Scientist: The target is the lactose-specific IIa component of the PTS system from Bacillota: MEELMLEAFKIISEAGNASASFLKAVAAAENECFEEAEVQLHTGNESLVAAHQLQTRLLQKEASGCVSEYSLIMVHAQDHLMDAILLKDMANSIIKLNRKVAALTEAVQLQN

The starting nanobody, numbered sequentially along its chain, is: EVQLVESGGGLVQAGGSLRLSCVASGITFDIYDMAWYRQPPGNERDWVATIISGDTFYADSVKGRFTVSRDNAKNTLYLQMNSLEPEDTATYYCWDIIRNIWGQGTLVTVSS

Predicted starting complex, target first:
Amino acid sequence: MEELMLEAFKIISEAGNASASFLKAVAAAENECFEEAEVQLHTGNESLVAAHQLQTRLLQKEASGCVSEYSLIMVHAQDHLMDAILLKDMANSIIKLNRKVAALTEAVQLQN
Amino acid sequence: EVQLVESGGGLVQAGGSLRLSCVASGITFDIYDMAWYRQPPGNERDWVATIISGDTFYADSVKGRFTVSRDNAKNTLYLQMNSLEPEDTATYYCWDIIRNIWGQGTLVTVSS
């Protein structure tokens, strides 16, 4: 019980770190700081890898029959992880759009 | 309906190389965020490598020796394993992170 709650808090922490990095990546891209945006994406992806390793360890214990109970804290941890994954996908899309806008703006300015 | 099938495992001498493949099947399937795990005999599954949005991450024990890549046209994830060591002996699994789907595994045995 205490060990399960500790693992849930670790997942929430890593998912939160990932989300924060993805938001920083979006903010950097909006300011056309694309190198910083890529650094923040990489940092966020690193936190997701850590969160996925924790998730996999718990799933492996469940498959072995050692842990088969659900709790609200574990559901909450999975929600945070899924939110971070969605934010990753949205951040990548927003950054791609900002790159296109920056390129088009430059091209228009050069023609004038 | 989505299935992952690993292949390319076998017996190899220490210092040798193998390339593992993980083919995804399904009607509308894109392999996006994927990972390789391995399970040494009598042990739990250990993380090997992850590819997230084209960004790659490796366990310290395999850095510089293993390379993950993918071919989206073939819905195939690859793991190139070089400079193999006896400690790399394991059943190797691919994992679709988003769908939480595992393959059945392919055995790699590295003899000294």

Colleague: All structures and outcomes here are computed, and the verdicts on binding describe predicted interface quality, untested by experiment.

Scientist: The first trial is I31→D, in the binder's CDR1, where the isoleucine has no steady contact with the target. What happens?

Colleague: It outperforms the start in silico and becomes the running best. D31 makes no steady contact either, and the binder's W95 stops packing against target H52. Aspartate may suit an exposed position better than a hydrophobic residue does, but the contacts don't explain the gain.

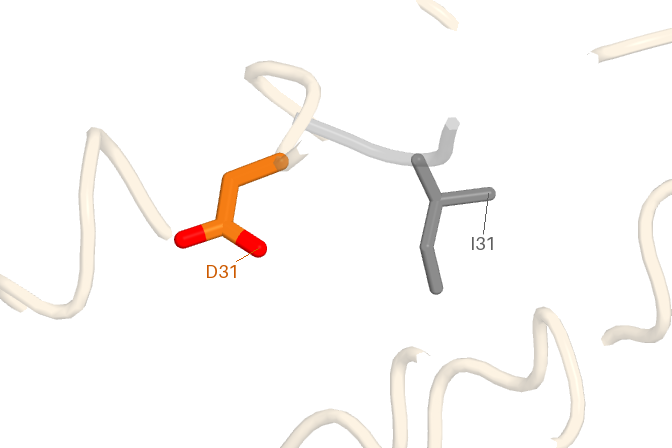
I31→D with the old binder laid onto the new pose, old side chain gray and new orange; target residues, blue in these close-ups, are too distant to be drawn. These views use one predicted model apiece and draw its polar contacts as dashes; the description keeps to bonds found in a majority of the models.

Scientist: With D31 carried forward, what about S53→Q in CDR2? The serine only grazes target K88 and N92.

Colleague: Predicted binding is essentially unchanged, so S53 stays. The longer glutamine hydrogen-bonds to target D89 and N92, but such bonds may do little more than replace those to water.

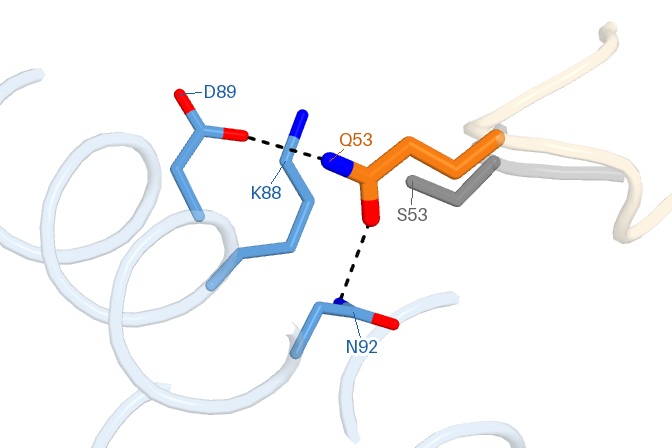
S53→Q with target K88, D89 and N92.

Scientist: The binder's D33, in CDR1, forms a salt bridge with target K88. How does D33→N fare?

Colleague: It is predicted to diminish binding sharply, and no reliable pose emerges. Asparagine is nearly the same shape as aspartate but neutral, which suggests that the charge facing K88 matters.

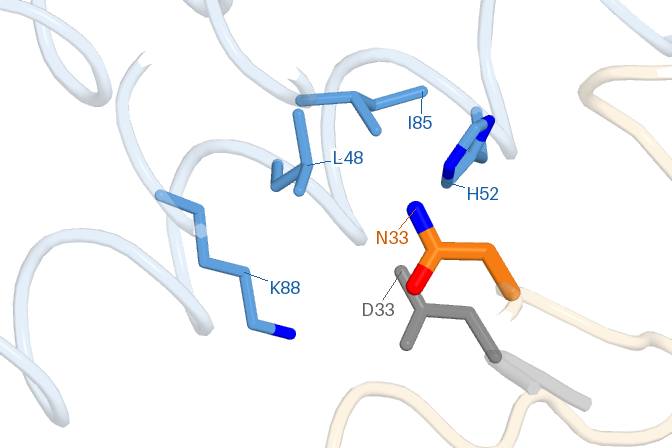
D33→N with target L48, H52, I85 and K88.

Scientist: In CDR3, N100 just brushes target L59. What does N100→K do?

Colleague: This mutation is predicted to boost binding, and it joins D31 in the running best. K100 hydrogen-bonds to target Q55 and packs against L59. The binder's W95 also gains a hydrogen bond to T56 and contact with L59, while two hydrogen bonds go, from binder Y37 to T56 and from the backbone of binder R45 to Q60. Lysine's long hydrocarbon stem probably covers the leucine better than a short amide can.

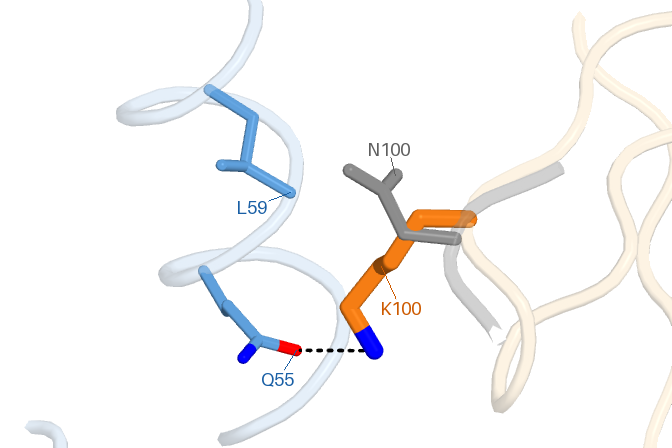
N100→K with target Q55 and L59.

Scientist: D55 in CDR2 hydrogen-bonds to target H42 and N45 and rests against H42. What comes of D55→R?

Colleague: It underperforms the running best by a wide margin in silico, and the complex cannot be modelled with confidence. Arginine reverses the charge, adds bulk and offers donors where aspartate offered acceptors. Any of these could spoil the fit.

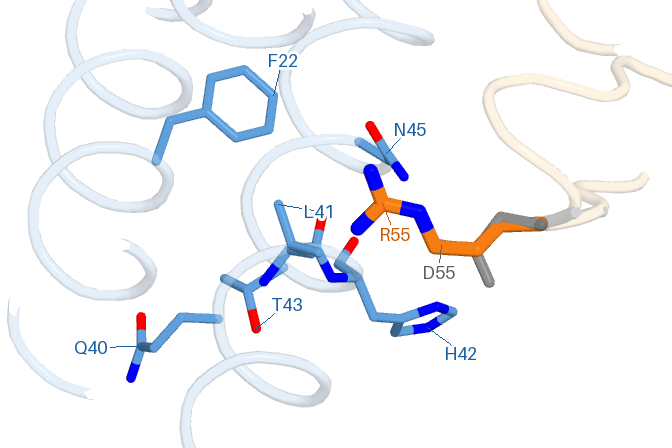
D55→R laid onto the earlier design's pose, with target F22, Q40, L41, H42, T43 and N45.

Scientist: And D33→Y, replacing the binder's salt-bridge partner for K88 with an aromatic ring?

Colleague: That is predicted to diminish binding greatly. Y33 packs against target I85 and K88 and hydrogen-bonds to D89, and binder S53 picks up a hydrogen bond to K88. However, binder D31 now sits near the like-charged D89, W95 no longer packs on T56, and K100 loses its bond to Q55. The added contacts apparently cannot make up for the missing charge pair and these shifts.

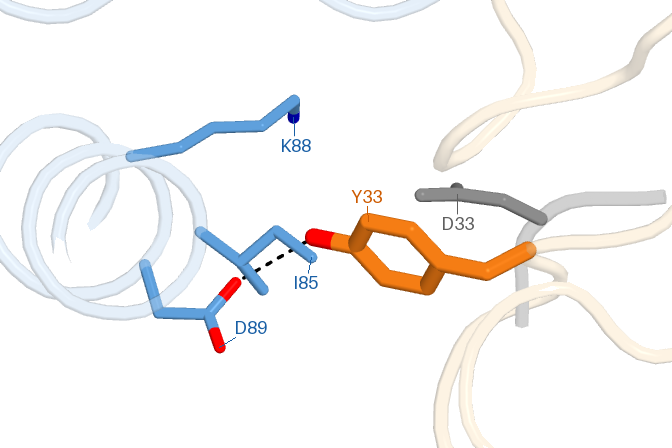
D33→Y with target I85, K88 and D89.

Scientist: The binder's K100 bonds to target Q55 and lies against L59. How does K100→D compare?

Colleague: In silico, it underperforms heavily. D100 hardly reaches L59, and binder W95 loses its hold on both T56 and L59, although Y37 regains its hydrogen bond to T56. A short, charged side chain seems a poor cover for the leucine, and the neighboring tryptophan appears to suffer with it.

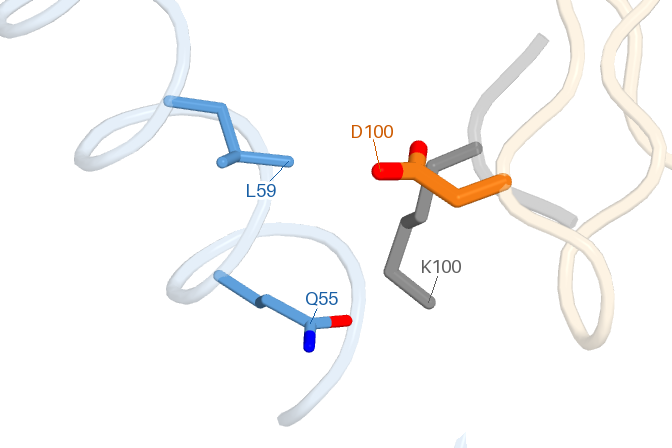
K100→D with target Q55 and L59.

Scientist: What about D33→Q, a longer polar side chain in place of the binder aspartate that pairs with K88?

Colleague: It is predicted to diminish binding substantially. Q33 hydrogen-bonds to target H52 and packs against K88, and the other contacts hold. That points to the salt bridge itself as the likely loss, since the substitute still touches the lysine but has no charge to offer it.

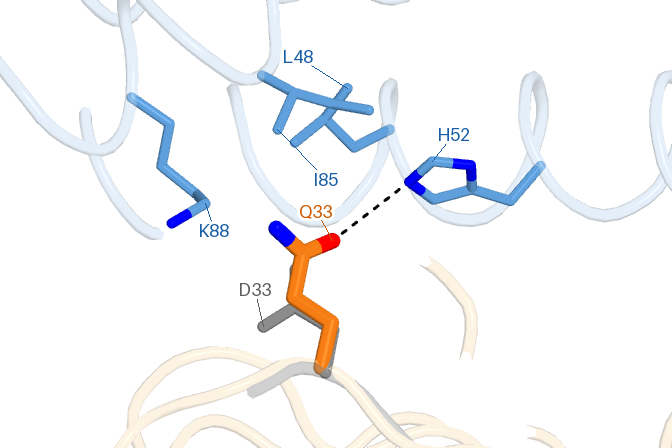
D33→Q with target L48, H52, I85 and K88.

Scientist: T50 in CDR2 packs against target V49. What is the outcome for T50→D?

Colleague: The variant underperforms severely in silico and has no dependable pose. Threonine has a methyl group to set against the valine. Aspartate would probably have to shed water beside that hydrophobic surface without a compensating partner.

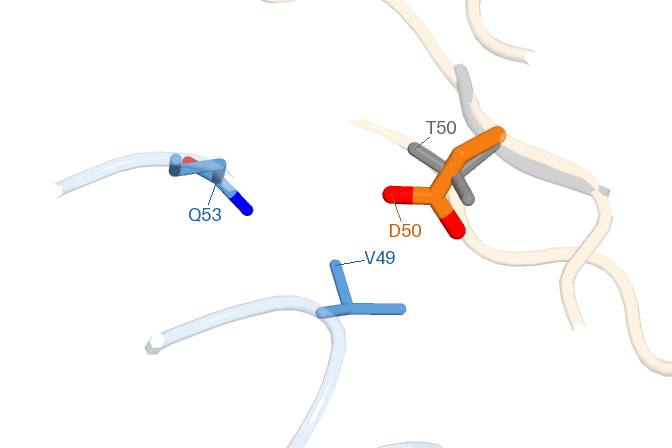
T50→D laid onto the earlier design's pose, with target V49 and Q53.

Scientist: Also in CDR2, F57 lies across target H42, N45, E46 and V49. F57→Y adds just a hydroxyl. What does that do?

Colleague: It is predicted to diminish binding steeply. Y57 packs against the same residues and hydrogen-bonds to H42, while binder D55 loses its own bond to that histidine. The hydroxyl may displace a better partner, though that exchange alone doesn't clearly account for so large a drop.

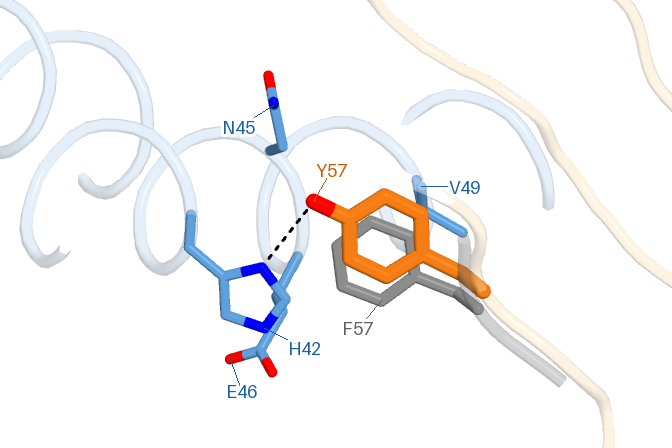
F57→Y with target H42, N45, E46 and V49.

Scientist: D55→G removes the binder side chain that bonds to target H42 and N45. How does it fare?

Colleague: It falls far short, underperforming in silico with no trustworthy pose. Glycine cannot supply those side-chain hydrogen bonds and may loosen the loop. With both a larger and a smaller residue faring badly, arginine's bulk is unlikely to be the whole story here.

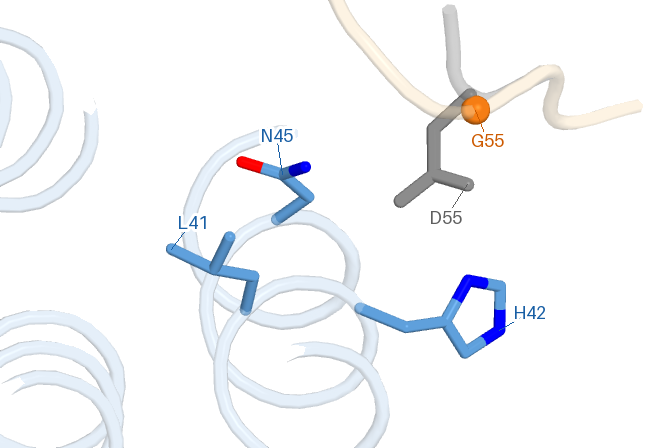
D55→G laid onto the earlier design's pose, with target L41, H42 and N45.

Scientist: In the running best, S53 makes only glancing contact with target N92. What about S53→H?

Colleague: It performs about equally in silico, and the serine is kept. H53 hydrogen-bonds to target D89 and packs against N92. As with glutamine, new contacts bring no clear gain, so this position seems tolerant and peripheral.

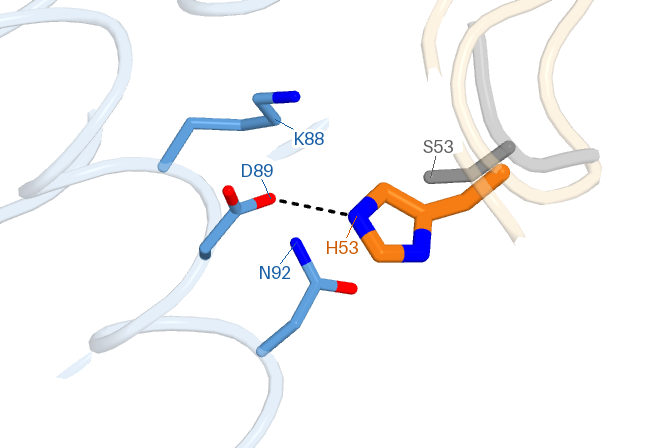
S53→H with target K88, D89 and N92.

Scientist: D55→N keeps the shape of the binder residue that bonds to H42 and N45 but drops its charge. What is the prediction?

Colleague: It is predicted to diminish binding, though less than arginine or glycine. N55 still rests against H42 and bonds to N45, and binder S53 gains a hydrogen bond to target N92, but the bond from position 55 to H42 is gone. The shape probably preserves part of the fit, while the carboxylate makes the better partner for histidine.

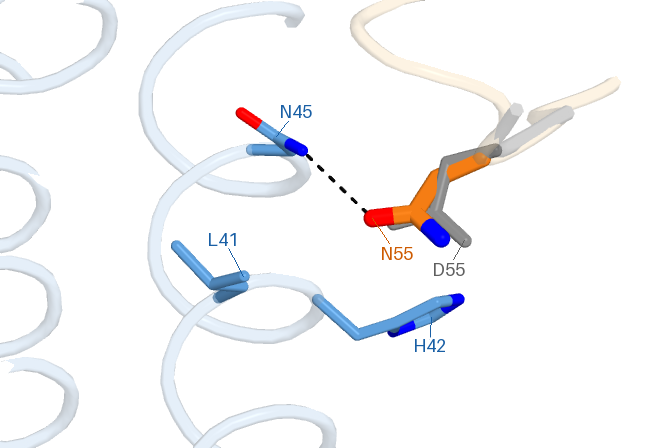
D55→N with target L41, H42 and N45.

Scientist: D33→N comes up again, now with K100 in the binder. What happens when the salt bridge to K88 goes in this background?

Colleague: Once more it underperforms by a large margin in silico. This time there is a pose, in which N33 scarcely meets K88. Binder Y37 hydrogen-bonds to target H52 and T56, but D31 approaches the like-charged D89, W95 stops packing on T56, and K100 loses its bond to Q55. Those last three changes also accompany tyrosine at 33, suggesting that the salt bridge helps position the binder.

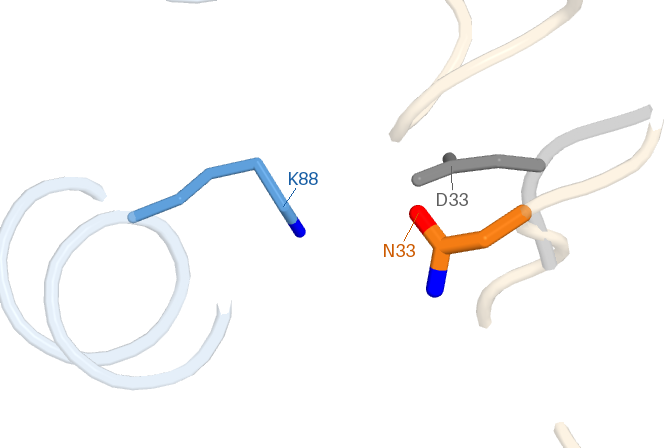
D33→N in the K100 background, with target K88.

Scientist: And K100→L, where the binder's lysine bonds to Q55 and packs against L59?

Colleague: Predicted binding stays about level, so K100 remains. L100 packs against L59 without the bond to Q55. This suggests that covering L59 matters more than the positive charge or the hydrogen bond: lysine and leucine both do it, whereas asparagine and aspartate hardly make contact.

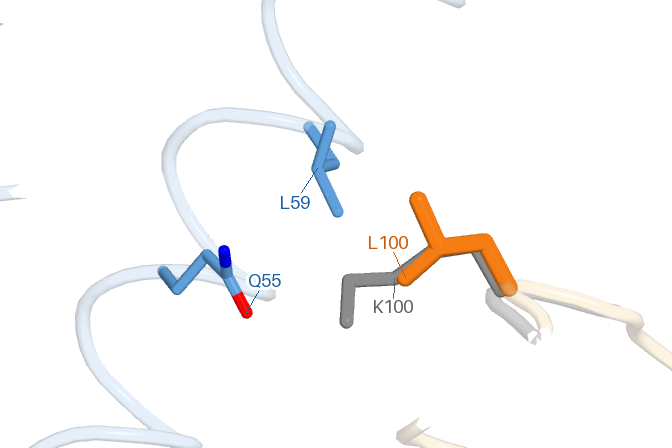
K100→L with target Q55 and L59.

Scientist: T50→F puts a large hydrophobic ring where the binder's threonine meets V49. How does that go?

Colleague: It is predicted to diminish binding drastically. F50 packs against target V49, H52 and Q53, and the hydrogen bonds from binder Y37 to T56 and the R45 backbone to Q60 return. But W95 loses its bond and packing with T56, and K100 loses its bond to Q55. The ring may be too bulky, pushing CDR3 out of its preferred position.

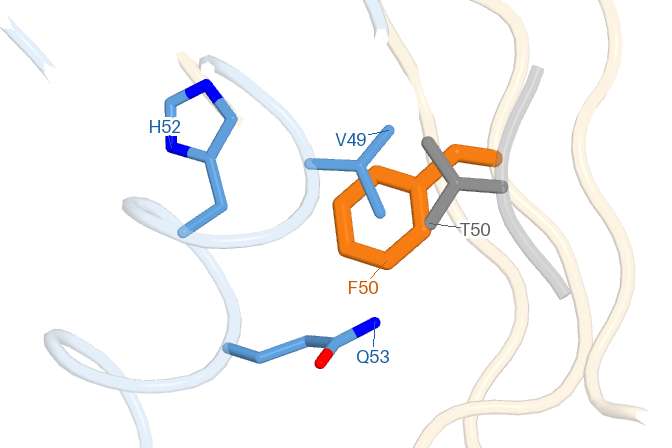
T50→F with target V49, H52 and Q53.

Scientist: I52 in CDR2 packs against target N45 and V49. What follows from I52→P?

Colleague: In silico, the variant underperforms dramatically, leaving no credible pose. Proline removes the branched side chain and constrains the backbone, which could distort the loop that carries D55 and F57.

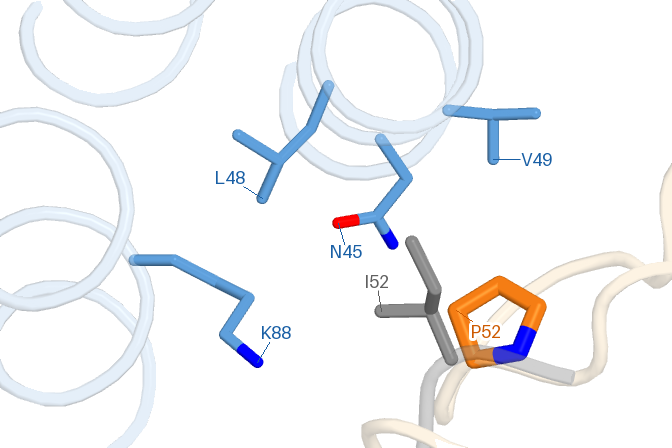
I52→P laid onto the earlier design's pose, with target N45, L48, V49 and K88.

Scientist: Which design comes out best overall?

Colleague: The one carrying I31→D and N100→K. It far outperforms the start in silico, although confidence in its predicted interface is only moderate. Its sequence is: EVQLVESGGGLVQAGGSLRLSCVASGITFDDYDMAWYRQPPGNERDWVATIISGDTFYADSVKGRFTVSRDNAKNTLYLQMNSLEPEDTATYYCWDIIRKIWGQGTLVTVSS

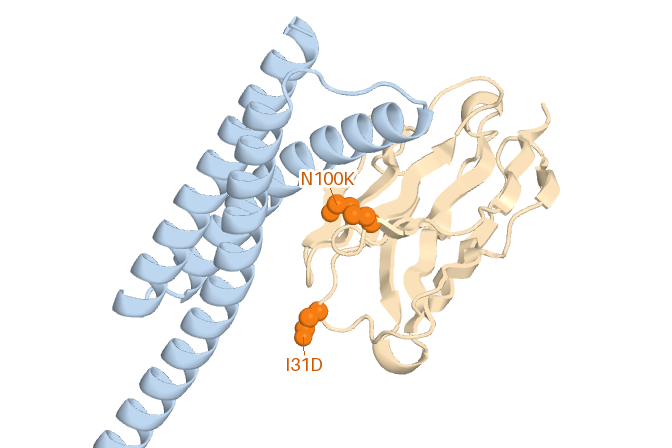
The final complex, target pale blue and binder pale orange, with the side chains that differ from the start as orange spheres.

Scientist: So what does this target want from a binder?

Colleague: The predictions favor two aspartates on this helical surface: binder D33 pairing with target K88, and D55 bonding to H42 and N45. Alongside them, they favor close packing around target V49 by a compact T50, a branched I52 and the unsubstituted ring of F57. At binder position 100, they favor enough hydrocarbon to cover target L59, from lysine or leucine.

Binder Y37, W95 and W102 meet target T56, W47 meets V49 and Q53, I97 meets H52, and I98 meets I85, though no trial varies these binder residues. Position 53 accepts serine, glutamine or histidine, and aspartate is preferred over isoleucine at 31 for reasons that remain unclear.

The predictions argue against losing either anchoring carboxylate, placing aspartate beside V49 or L59, putting a bulky ring at 50, adding a hydroxyl at 57 or introducing proline at 52. They give little reward for extra contacts that come at the expense of existing ones.